The target is a bacterial phosphoglycolate phosphatase.

Target sequence: MYNTILFDNDGVLVETEVWYFRANVKVLKELGVTLHEDEYLELMAVGKTSWEVARAQGISEETIVQTRYKRDEYYQEYLKNEDIEINGVEDILQELKRKYQMAIITTSRRVDFELIHAQRNITRYMDFVLCVEDYPRAKPYPDPYLAGLEKFKAKKEETLVVEDSQRGLKSAVAANIDCIIVKNDFVSSHDFSSAKHKIDNLSGLLNIL

Starting minibinder sequence: MEEFTPKEREALKVISEVLRSVDEFEFLSKEQQIKILKEKIEELPPLPFSLDWLFDFLERVFKKYY

Modelled complex:
């Protein structure tokens, strides 16, 4: 039935989403702006950024532009220093490798992706990785998952997407590819009603596939 | 920290207004972001600066800060 799996990275293979949120909290706090988790999640769900909160409080476009890459620097500091491990991922990928061709399709910049995986053994199970630079439009557009299909020369009906986010689910649905949602507590408030299945952790794939 | 000139601040306001009119802008690649902004800016009524200058400025901003 399935022979191809396209994995999201963040929230599926590593836990990075809370750290990106905290990087946004930190940079906005330095501008005197308080960012609440619920408003951040709401903004991200509709494709907007935390800078909307800064604008609403009167922070100028000049300041926003000049401050943007501090958020990225804080995120990279967290990726280097904090525990982003999801237990059991490597064992599951080793098992799946026996039957499936697999790739990572992520919205991460390649520089961040490489930082995340520099001292991990996850990418060795993947045939390739597509980062945000590798396709013209990011999730929720279908472009990332269509690029993965094309690179594998895979059929949509034989391909499974594994995601944790509403944007990722929308991307897979737009591409007409079945999508399974892996529980991620940080984004648990998002709407996953169009998912084929929801599983508590990656080991749940072994029960479905 | 370098400051933008008054002309550049006005250009940033125009760029910001256009970028915020594009659904899901932040999830586009940098190349697509620049392309869509240029297309949308060309559709605007006449601006108080040349398009050649504005597009050069836009690319400098995206290279340095995005």
């Amino acid at each position: 039935m399935y022979n191809t799996i396209l994995f999201d990275n963040d929230g599926v293979l590593v836990e990075t989403e809370v750290w990106y949120f905290r990087a946004n909290v930190k940079v906005l706090k330095e501008l005197g702006v308080t960012l609440h988790e619920d408003e951040y999640l709401e903004l991200m769900a509709v494709g907007k950024t935390s800078w909307e909160v800064a604008r609403a409080q009167g922070i100028s476009e000049e300041t926003i532009v000049q401050t943007r890459y501090k958020r990225d620097e804080y995120y990279q500091e967290y990726l280097k220093n904090e525990d982003i491990e999801i237990n059991g991922v490597e064992d599951i990928l080793q098992e799946l490798k026996r039957k499936y061709q697999m790739a990572i399709i992520t919205t991460s910049r390649r520089v961040d992706f490489e930082l995340i995986h520099a001292q991990r053994n996850i990418t060795r199970y993947m045939d390739f990785v597509l980062c945000v630079e590798d396709y013209p439009r990011a999730k929720p557009y279908p472009d990332p998952y269509l690029a993965g299909l094309e690179k594998f020369k895979a059929k949509k009906e034989e391909t499974l997407v594994v995601e944790d986010s509403q944007r990722g689910l929308k991307s897979a649905v737009a591409a007409n590819i079945d999508c399974i949602i892996v529980k991620n507590d940080f984004v648990s408030s998002h709407d996953f009603s169009s998912a084929k299945h929801k599983i508590d952790n990656l080991s749940g794939l072994l029960n479905i596939l | 920290m370098e400051e933008f000139t008054p002309k550049e601040r006005e250009a940033l306001k125009v760029i910001s207004e256009v970028l915020r009119s594009v659904d899901e802008f932040e999830f586009l690649s940098k190349e697509q972001q620049i392309k869509i902004l240029k297309e949308k800016i060309e559709e605007l009524p006449p601006l108080p600066f040349s398009l050649d200058w504005l597009f050069d400025f836009l690319e400098r901003v995206f290279k340095k800060y995005y």

All structures and binding outcomes here are computed predictions, and none has been measured in an assay.

## Trial 1: D23M+F27M

Q: In a binder loop, Asp23 grazes target Tyr141, while Phe27 rests on target Gly47 and Arg167 and shares a backbone hydrogen bond with Ala138. Is D23M+F27M predicted to weaken binding?

A: Yes, predicted binding is weaker, so the start remains the running best. The variant has no reliable pose. Flexible methionine may replace the ring poorly, but either edit could be responsible.

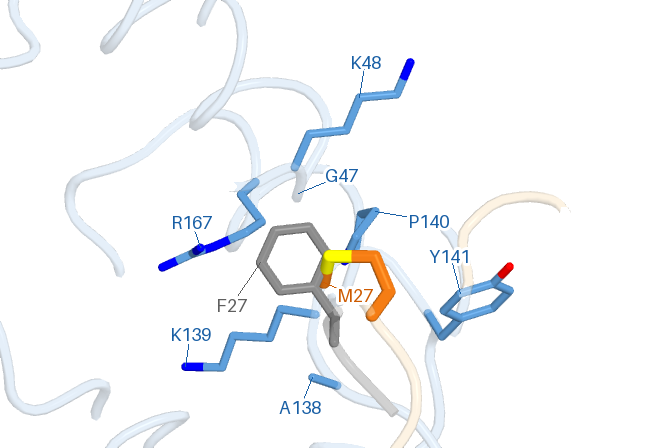
F27M near target Gly47, Ala138 and Arg167, with the old side chain gray, the new one orange and target residues blue. The close-ups each come from a single predicted structure, whose polar contacts are dashed; the discussion ignores those that don't recur across predictions.

## Trial 2: F4S

Q: Phe4, in the binder's opening loop, lies against target Glu62 and Gln66, and its backbone hydrogen-bonds to Glu62. How does F4S change predicted affinity?

A: It lowers it sharply, and the edit is dropped. The binder can no longer be placed with confidence, probably because small, polar serine cannot supply the ring's packing surface.

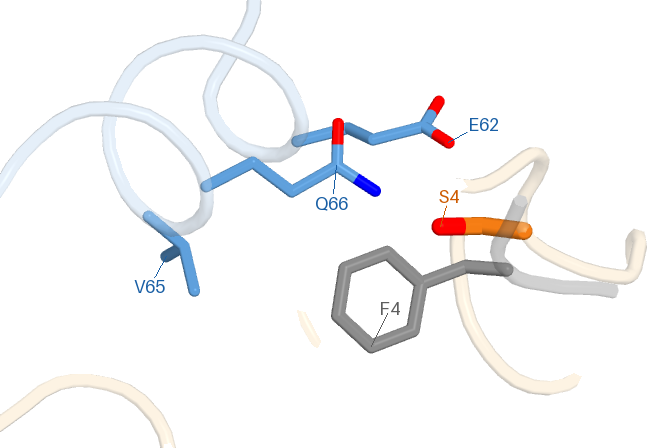
F4S laid onto the earlier pose, beside target Glu62, Val65 and Gln66.

## Trial 3: F27K+L28F

Q: Binder Phe27 contacts target Gly47, Ala138 and Arg167, and its loop neighbour Leu28 leans on target Arg137. Does F27K+L28F give a better predicted binder?

A: No, it is predicted to be far poorer, has no dependable pose and is discarded. Lysine may be repelled by target Arg167, though its effect cannot be separated from the added bulk at position 28.

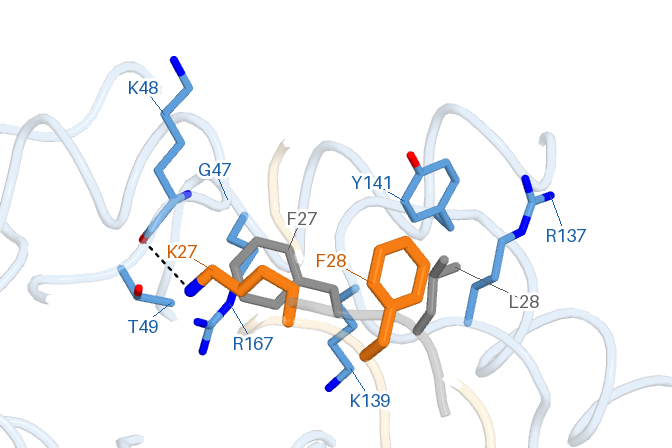
F27K+L28F near target Gly47, Arg137 and Arg167.

## Trial 4: E24N

Q: Binder loop residue Glu24 sits against target Pro140 and Tyr141. Does E24N make the modelled association less stable?

A: No, predicted stability is about the same, and the running best stays. Asparagine touches the same two residues, suggesting that this packing needs no negative charge.

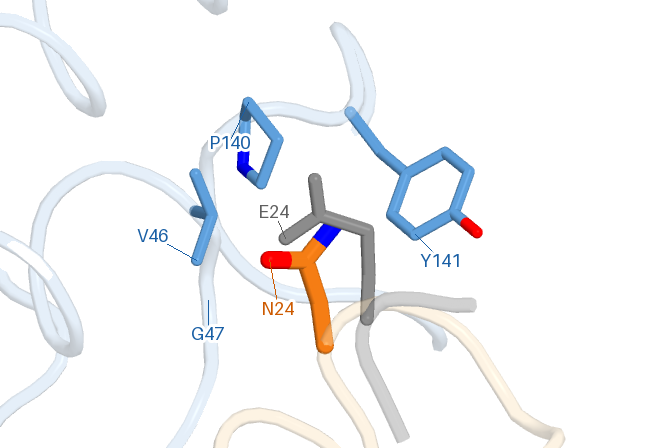
E24N beside target Pro140 and Tyr141.

## Trial 5: R20Y

Q: Arg20, in the binder's first helix, forms a salt bridge with target Glu52 but lies against the like-charged target Arg55. Is R20Y expected to weaken binding?

A: No, predicted binding is equivalent, and the edit is not kept. Tyrosine packs against both residues, so relief from repulsion may offset the lost bridge. Elsewhere, binder Glu24 gains a hydrogen bond to target Tyr141, and binder Glu26 trades its salt bridge with target Arg68 for packing and a backbone hydrogen bond with Gly47.

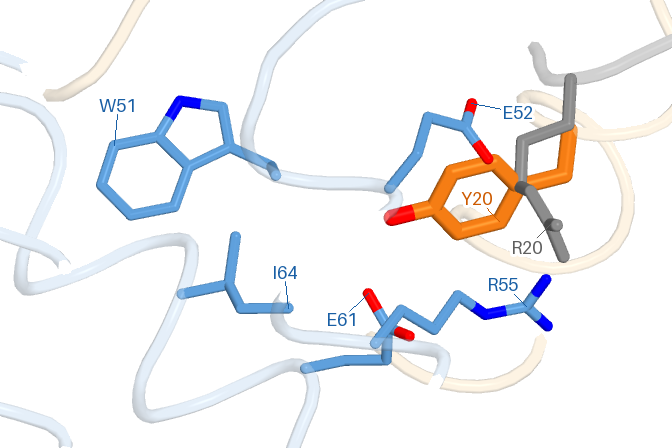
R20Y beside target Glu52 and Arg55.

## Trial 6: S16Y+E26A

Q: Ser16, in the binder's first helix, hydrogen-bonds to target Glu61. Binder loop residue Glu26 touches target Thr49 and forms a salt bridge with Arg68. What does S16Y+E26A do to computed affinity?

A: Computed affinity falls steeply, and neither edit is kept. No trustworthy pose emerges. Tyrosine may crowd a spot suited to serine, and alanine cannot form a salt bridge; either could account for the loss.

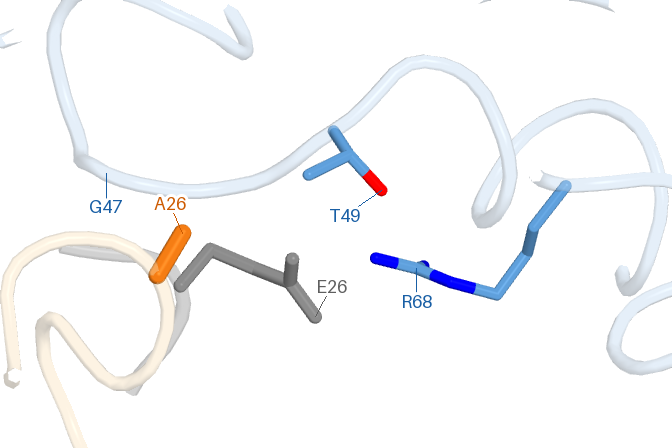
E26A laid onto the earlier pose, near target Gly47, Thr49 and Arg68.

## Trial 7: L12Q+Y66K

Q: Leu12, in the binder's first helix, rests on target Glu62, and the binder's last residue, Tyr66, rests on target Arg68. Is L12Q+Y66K predicted to bind better than the running best?

A: No, it is predicted to bind far worse and is set aside. Its placement is uncertain. Glutamine may give up useful nonpolar packing, or lysine may be repelled by target Arg68.

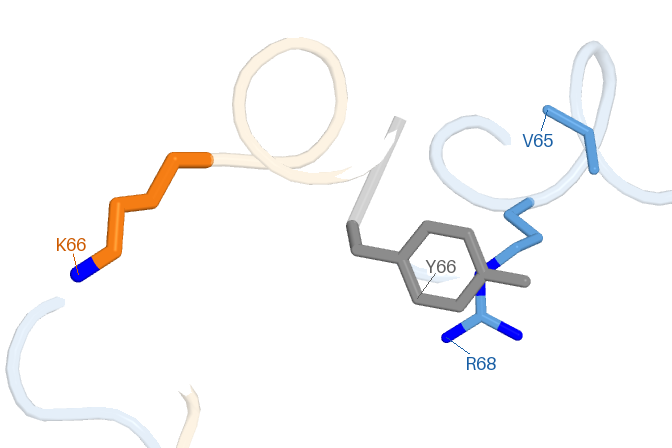
Y66K laid onto the earlier pose, beside target Val65 and Arg68.

## Trial 8: E2Y+F4S

Q: The backbone of binder Glu2 hydrogen-bonds to target Gln66, and binder Phe4 lies across target Glu62 and Gln66. Does E2Y+F4S destabilize the modelled complex?

A: Yes, it is predicted to be much less stable, and the pair is dropped. There is no reliable pose, as with F4S alone, so a tyrosine at position 2 apparently cannot make up for the missing ring.

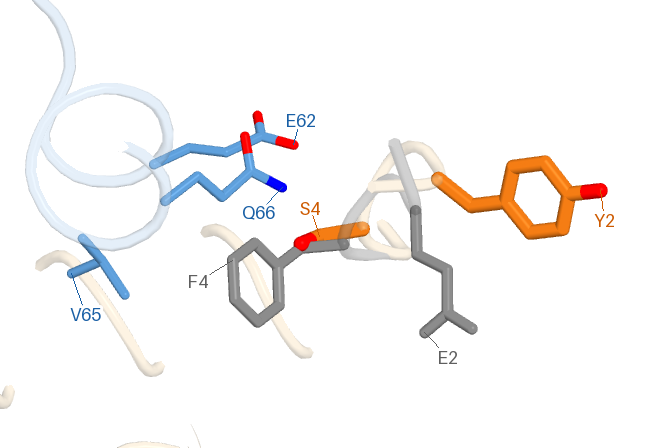
E2Y+F4S laid onto the earlier pose, near target Glu62, Val65 and Gln66.

## Trial 9: F27H

Q: Binder Phe27 nestles against target Gly47 and Arg167, with its backbone bonded to that of Ala138. Is F27H predicted to make a weaker binder?

A: Yes, far weaker in the prediction, so Phe27 stays. The variant finds no convincing pose. A smaller, more polar ring seems insufficient, which fits the losses in the pairs that put methionine or lysine here.

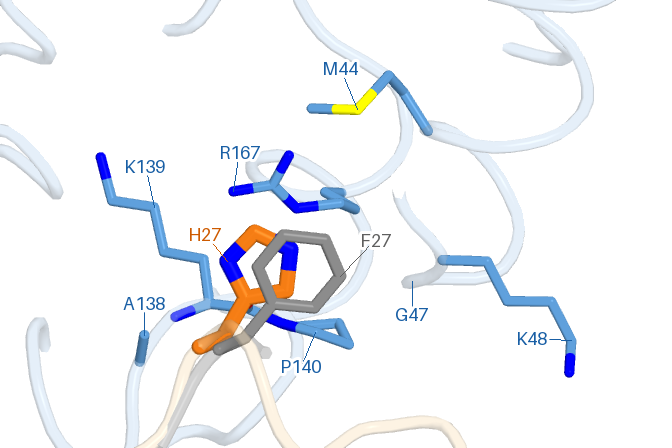
F27H laid onto the earlier pose, near target Met44, Gly47, Ala138 and Arg167.

## Trial 10: L28E

Q: Binder loop residue Leu28 lies along target Arg137. How does L28E change predicted affinity?

A: It raises it greatly, and this variant becomes the running best. Glutamate forms a salt bridge with target Arg137, hydrogen-bonds to the backbone of Ala138 and packs against both. Binder Gln32 also reaches target Arg137. The gain probably reflects polar contacts that leucine's side chain cannot make.

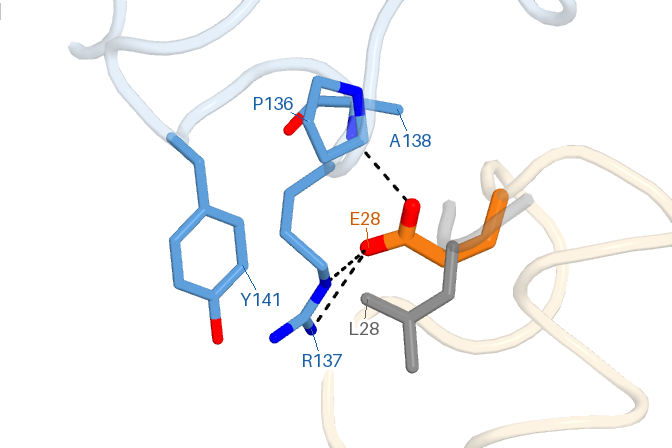
L28E beside target Pro136, Arg137 and Ala138.

## Trial 11: E2Y+E24N

Q: Binder Glu2 now has no steady target contact, while binder Glu24 touches target Pro140 and forms a salt bridge with Arg167. Is the E2Y+E24N version a better predicted binder?

A: Yes, it is predicted to bind better, and both edits carry forward. The backbone of binder Tyr2 hydrogen-bonds to target Gln66, and binder Asn24 keeps the Pro140 contact without the bridge. Binder Glu28 loses its salt bridge to target Arg137, and binder Gln32 its packing there. These contacts do not readily explain the gain.

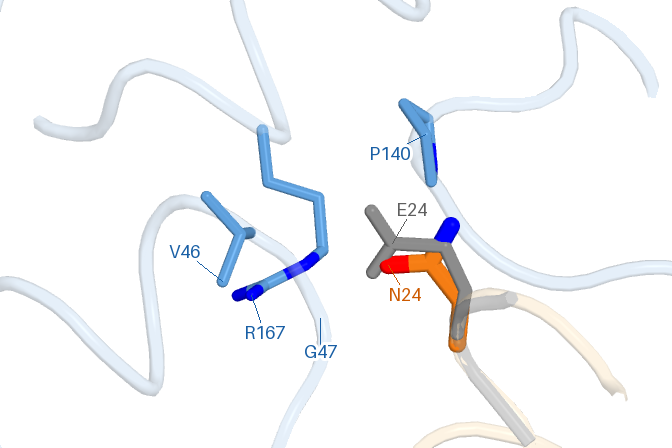
E24N near target Gly47, Pro140 and Arg167.

## Trial 12: N24K

Q: Binder Asn24 rests on Pro140, in a target loop. Does N24K make the predicted association less stable?

A: Yes, predicted stability drops greatly, and Asn24 stays. No dependable pose remains. Where glutamate and asparagine are both accepted, lysine's positive charge may be repelled by nearby target Arg167.

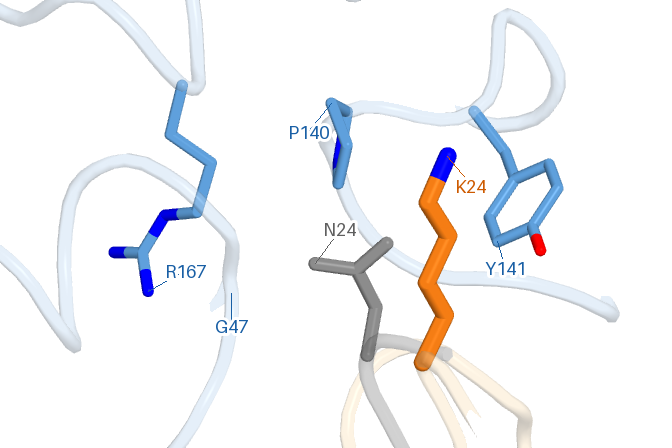
N24K near target Pro140, Tyr141 and Arg167.

## Trial 13: D23P

Q: Binder loop residue Asp23 makes no lasting target contact in the running best. Is D23P expected to weaken binding?

A: No, predicted binding is in fact stronger, and the edit is kept. Proline only brushes target Val46 and Gly47. Binder Glu26 gains a hydrogen bond to target Tyr20, while binder Phe27 loses its packing on target Gly47. Proline restricts the backbone and may hold the loop in a suitable shape.

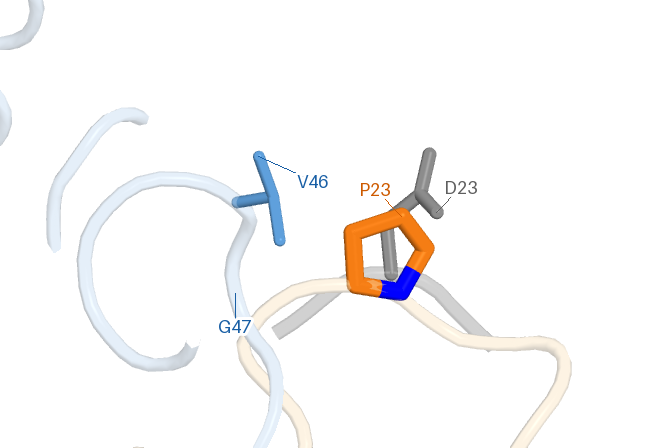
D23P beside target Val46 and Gly47.

## Trial 14: Y2E+E3K

Q: Binder Tyr2 hydrogen-bonds through its backbone to target Gln66, and binder Glu3 has no steady partner on the target. How does Y2E+E3K affect computed affinity?

A: Computed affinity is about unchanged, so the running best stays. Binder Glu2 makes the same backbone bond, which suggests that the side chain matters little there. Binder Lys3 only grazes target Glu62.

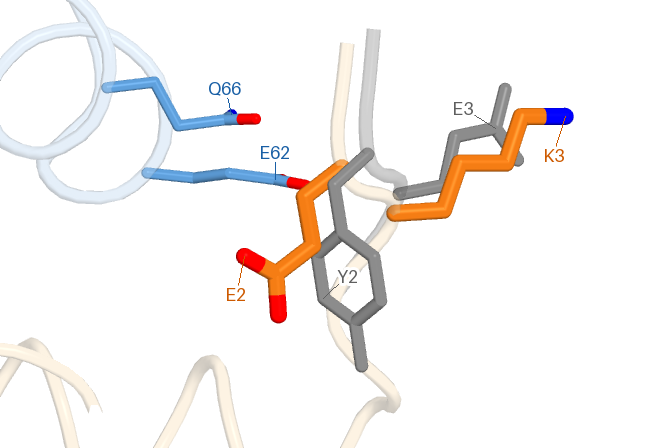
Y2E+E3K near target Glu62 and Gln66.

## Trial 15: N24F+K35E

Q: Binder Asn24 touches target Pro140 and now shares a backbone hydrogen bond with Gly47. Lys35, in the binder's second helix, has no regular target contact. Is N24F+K35E predicted to outdo the running best?

A: No, it is a much poorer predicted binder and is discarded. Phenylalanine keeps both contacts and adds packing on target Val46 and Gly47, while binder Glu35 stays unengaged. However, the pose shifts: binder Ser16 loses a hydrogen bond to target Arg55, and binder Arg20 and Glu26 lose salt bridges to target Glu52 and Arg68, respectively. The bulky ring may displace the binder, though K35E could contribute.

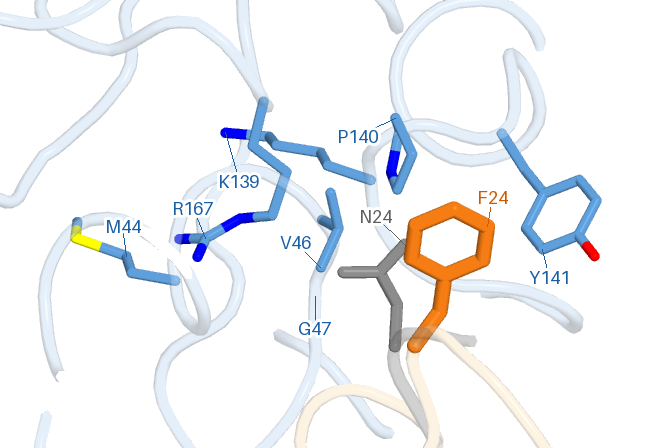
N24F near target Val46, Gly47 and Pro140.

## Trial 16: E3K+L19E

Q: Neither Glu3 in the binder's opening loop nor Leu19 in its first helix touches the target consistently. Does E3K+L19E make the modelled complex less stable?

A: No, it is predicted to be more stable, and both edits join the running best. Binder Lys3 brushes target Glu62, and binder Glu19 has no steady contact. Binder Phe4 and Leu12 gain packing on target Val65, as does binder Asn24 on target Arg167, while binder Glu26 loses its bridge to target Arg68. Lysine may suit the acidic patch around target Glu62, but neither edit is tested alone, and the benefit may be indirect.

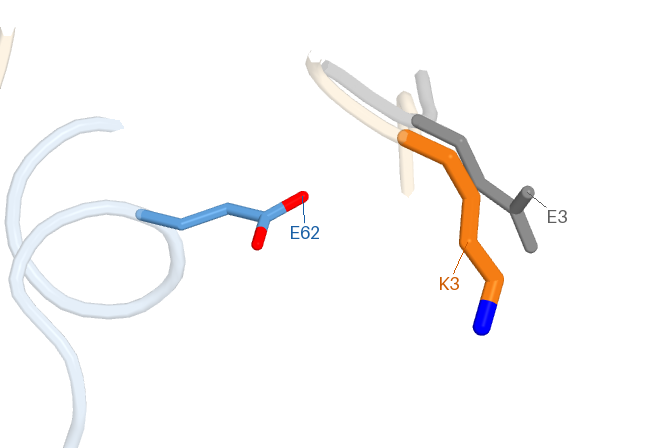
E3K beside target Glu62.

## Trial 17: E28Y+Q32A

Q: In the running best, binder Glu28 has both its salt bridge to target Arg137 and its hydrogen bond to Ala138. Gln32, in the binder's second helix, lies against target Pro136 and Arg137. How does E28Y+Q32A change predicted affinity?

A: It leaves it about the same, and the pair is not kept. Tyrosine packs against target Arg137 and Ala138 without either bond, and alanine just reaches Pro136. Binder Ser29 gains contact with target Glu133, while binder Asn24 leaves target Arg167. A ring lying against arginine may compensate for the lost bonds, so the charge at position 28 appears replaceable.

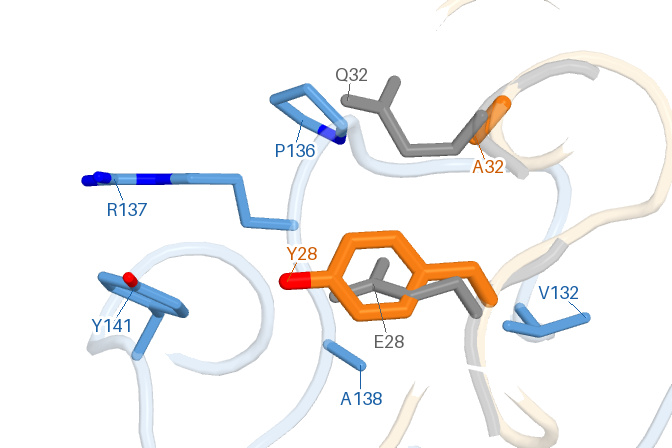
E28Y+Q32A near target Pro136, Arg137 and Ala138.

## Trial 18: I36L

Q: Ile36, in the binder's second helix, leans on target Arg137. Does I36L give a better predicted binder?

A: No, the two are predicted to be on par, and Ile36 stays. Leucine makes the same contact, probably because it is similar in size and equally nonpolar. Binder Tyr66 gains a hydrogen bond to target Arg68 without evident benefit.

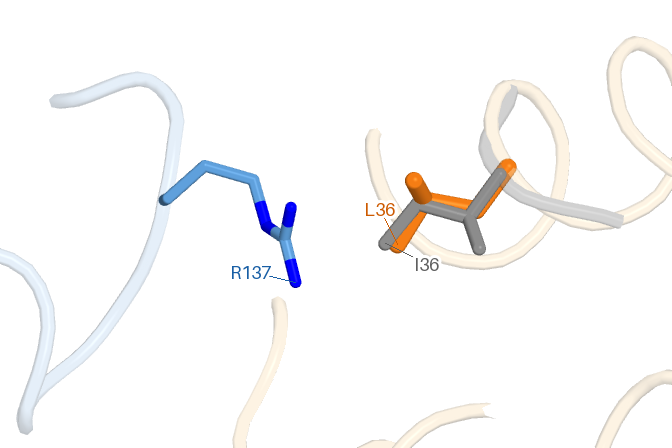
I36L beside target Arg137.

## The overall best

The best design carries E2Y+E3K+L19E+D23P+E24N+L28E. It is predicted to bind far better than the start, with a confidently modelled interface.

Final sequence: MYKFTPKEREALKVISEVERSVPNFEFESKEQQIKILKEKIEELPPLPFSLDWLFDFLERVFKKYY

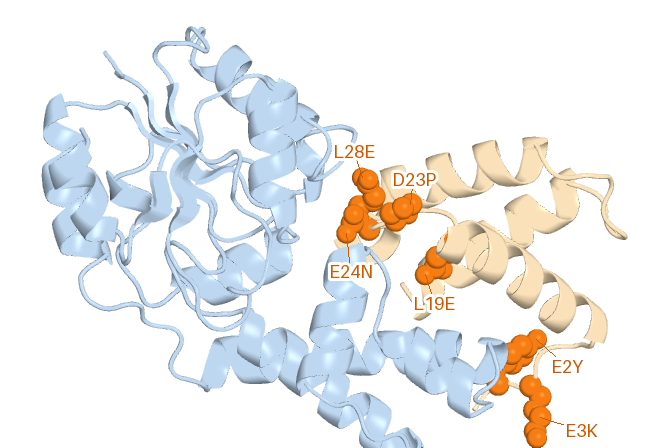
The whole final complex, with the target pale blue, the binder pale orange and side chains that differ from the start as orange spheres.

## What this target wants

The predictions favor a binder that holds two patches. At the target helix bearing Glu61, Glu62, Val65 and Gln66, they favor a large nonpolar side chain at binder position 4, where phenylalanine serves and serine does not. Nonpolar Leu12, small hydrogen-bonding Ser16 and aromatic Tyr66 also seem worth keeping on the binder, although each is changed only in a pair.

At the target loops around Gly47 and Arg137, and the nearby Arg167, the predictions favor binder Pro23, asparagine or glutamate at 24, and the nonpolar ring of Phe27. Binder Glu26, which ends up bonded to target Tyr20 and Arg71, probably helps too. At binder position 28, glutamate is strongly preferred to leucine, and tyrosine does about as well when paired with Q32A. There is more latitude at binder positions 20 and 36, and apparently at 2.

The predictions argue against lysine at binder position 24 and histidine at 27. With less certainty, since the edits come in pairs, they also disfavor methionine or lysine at 27 and bulky rings at 16 or 24.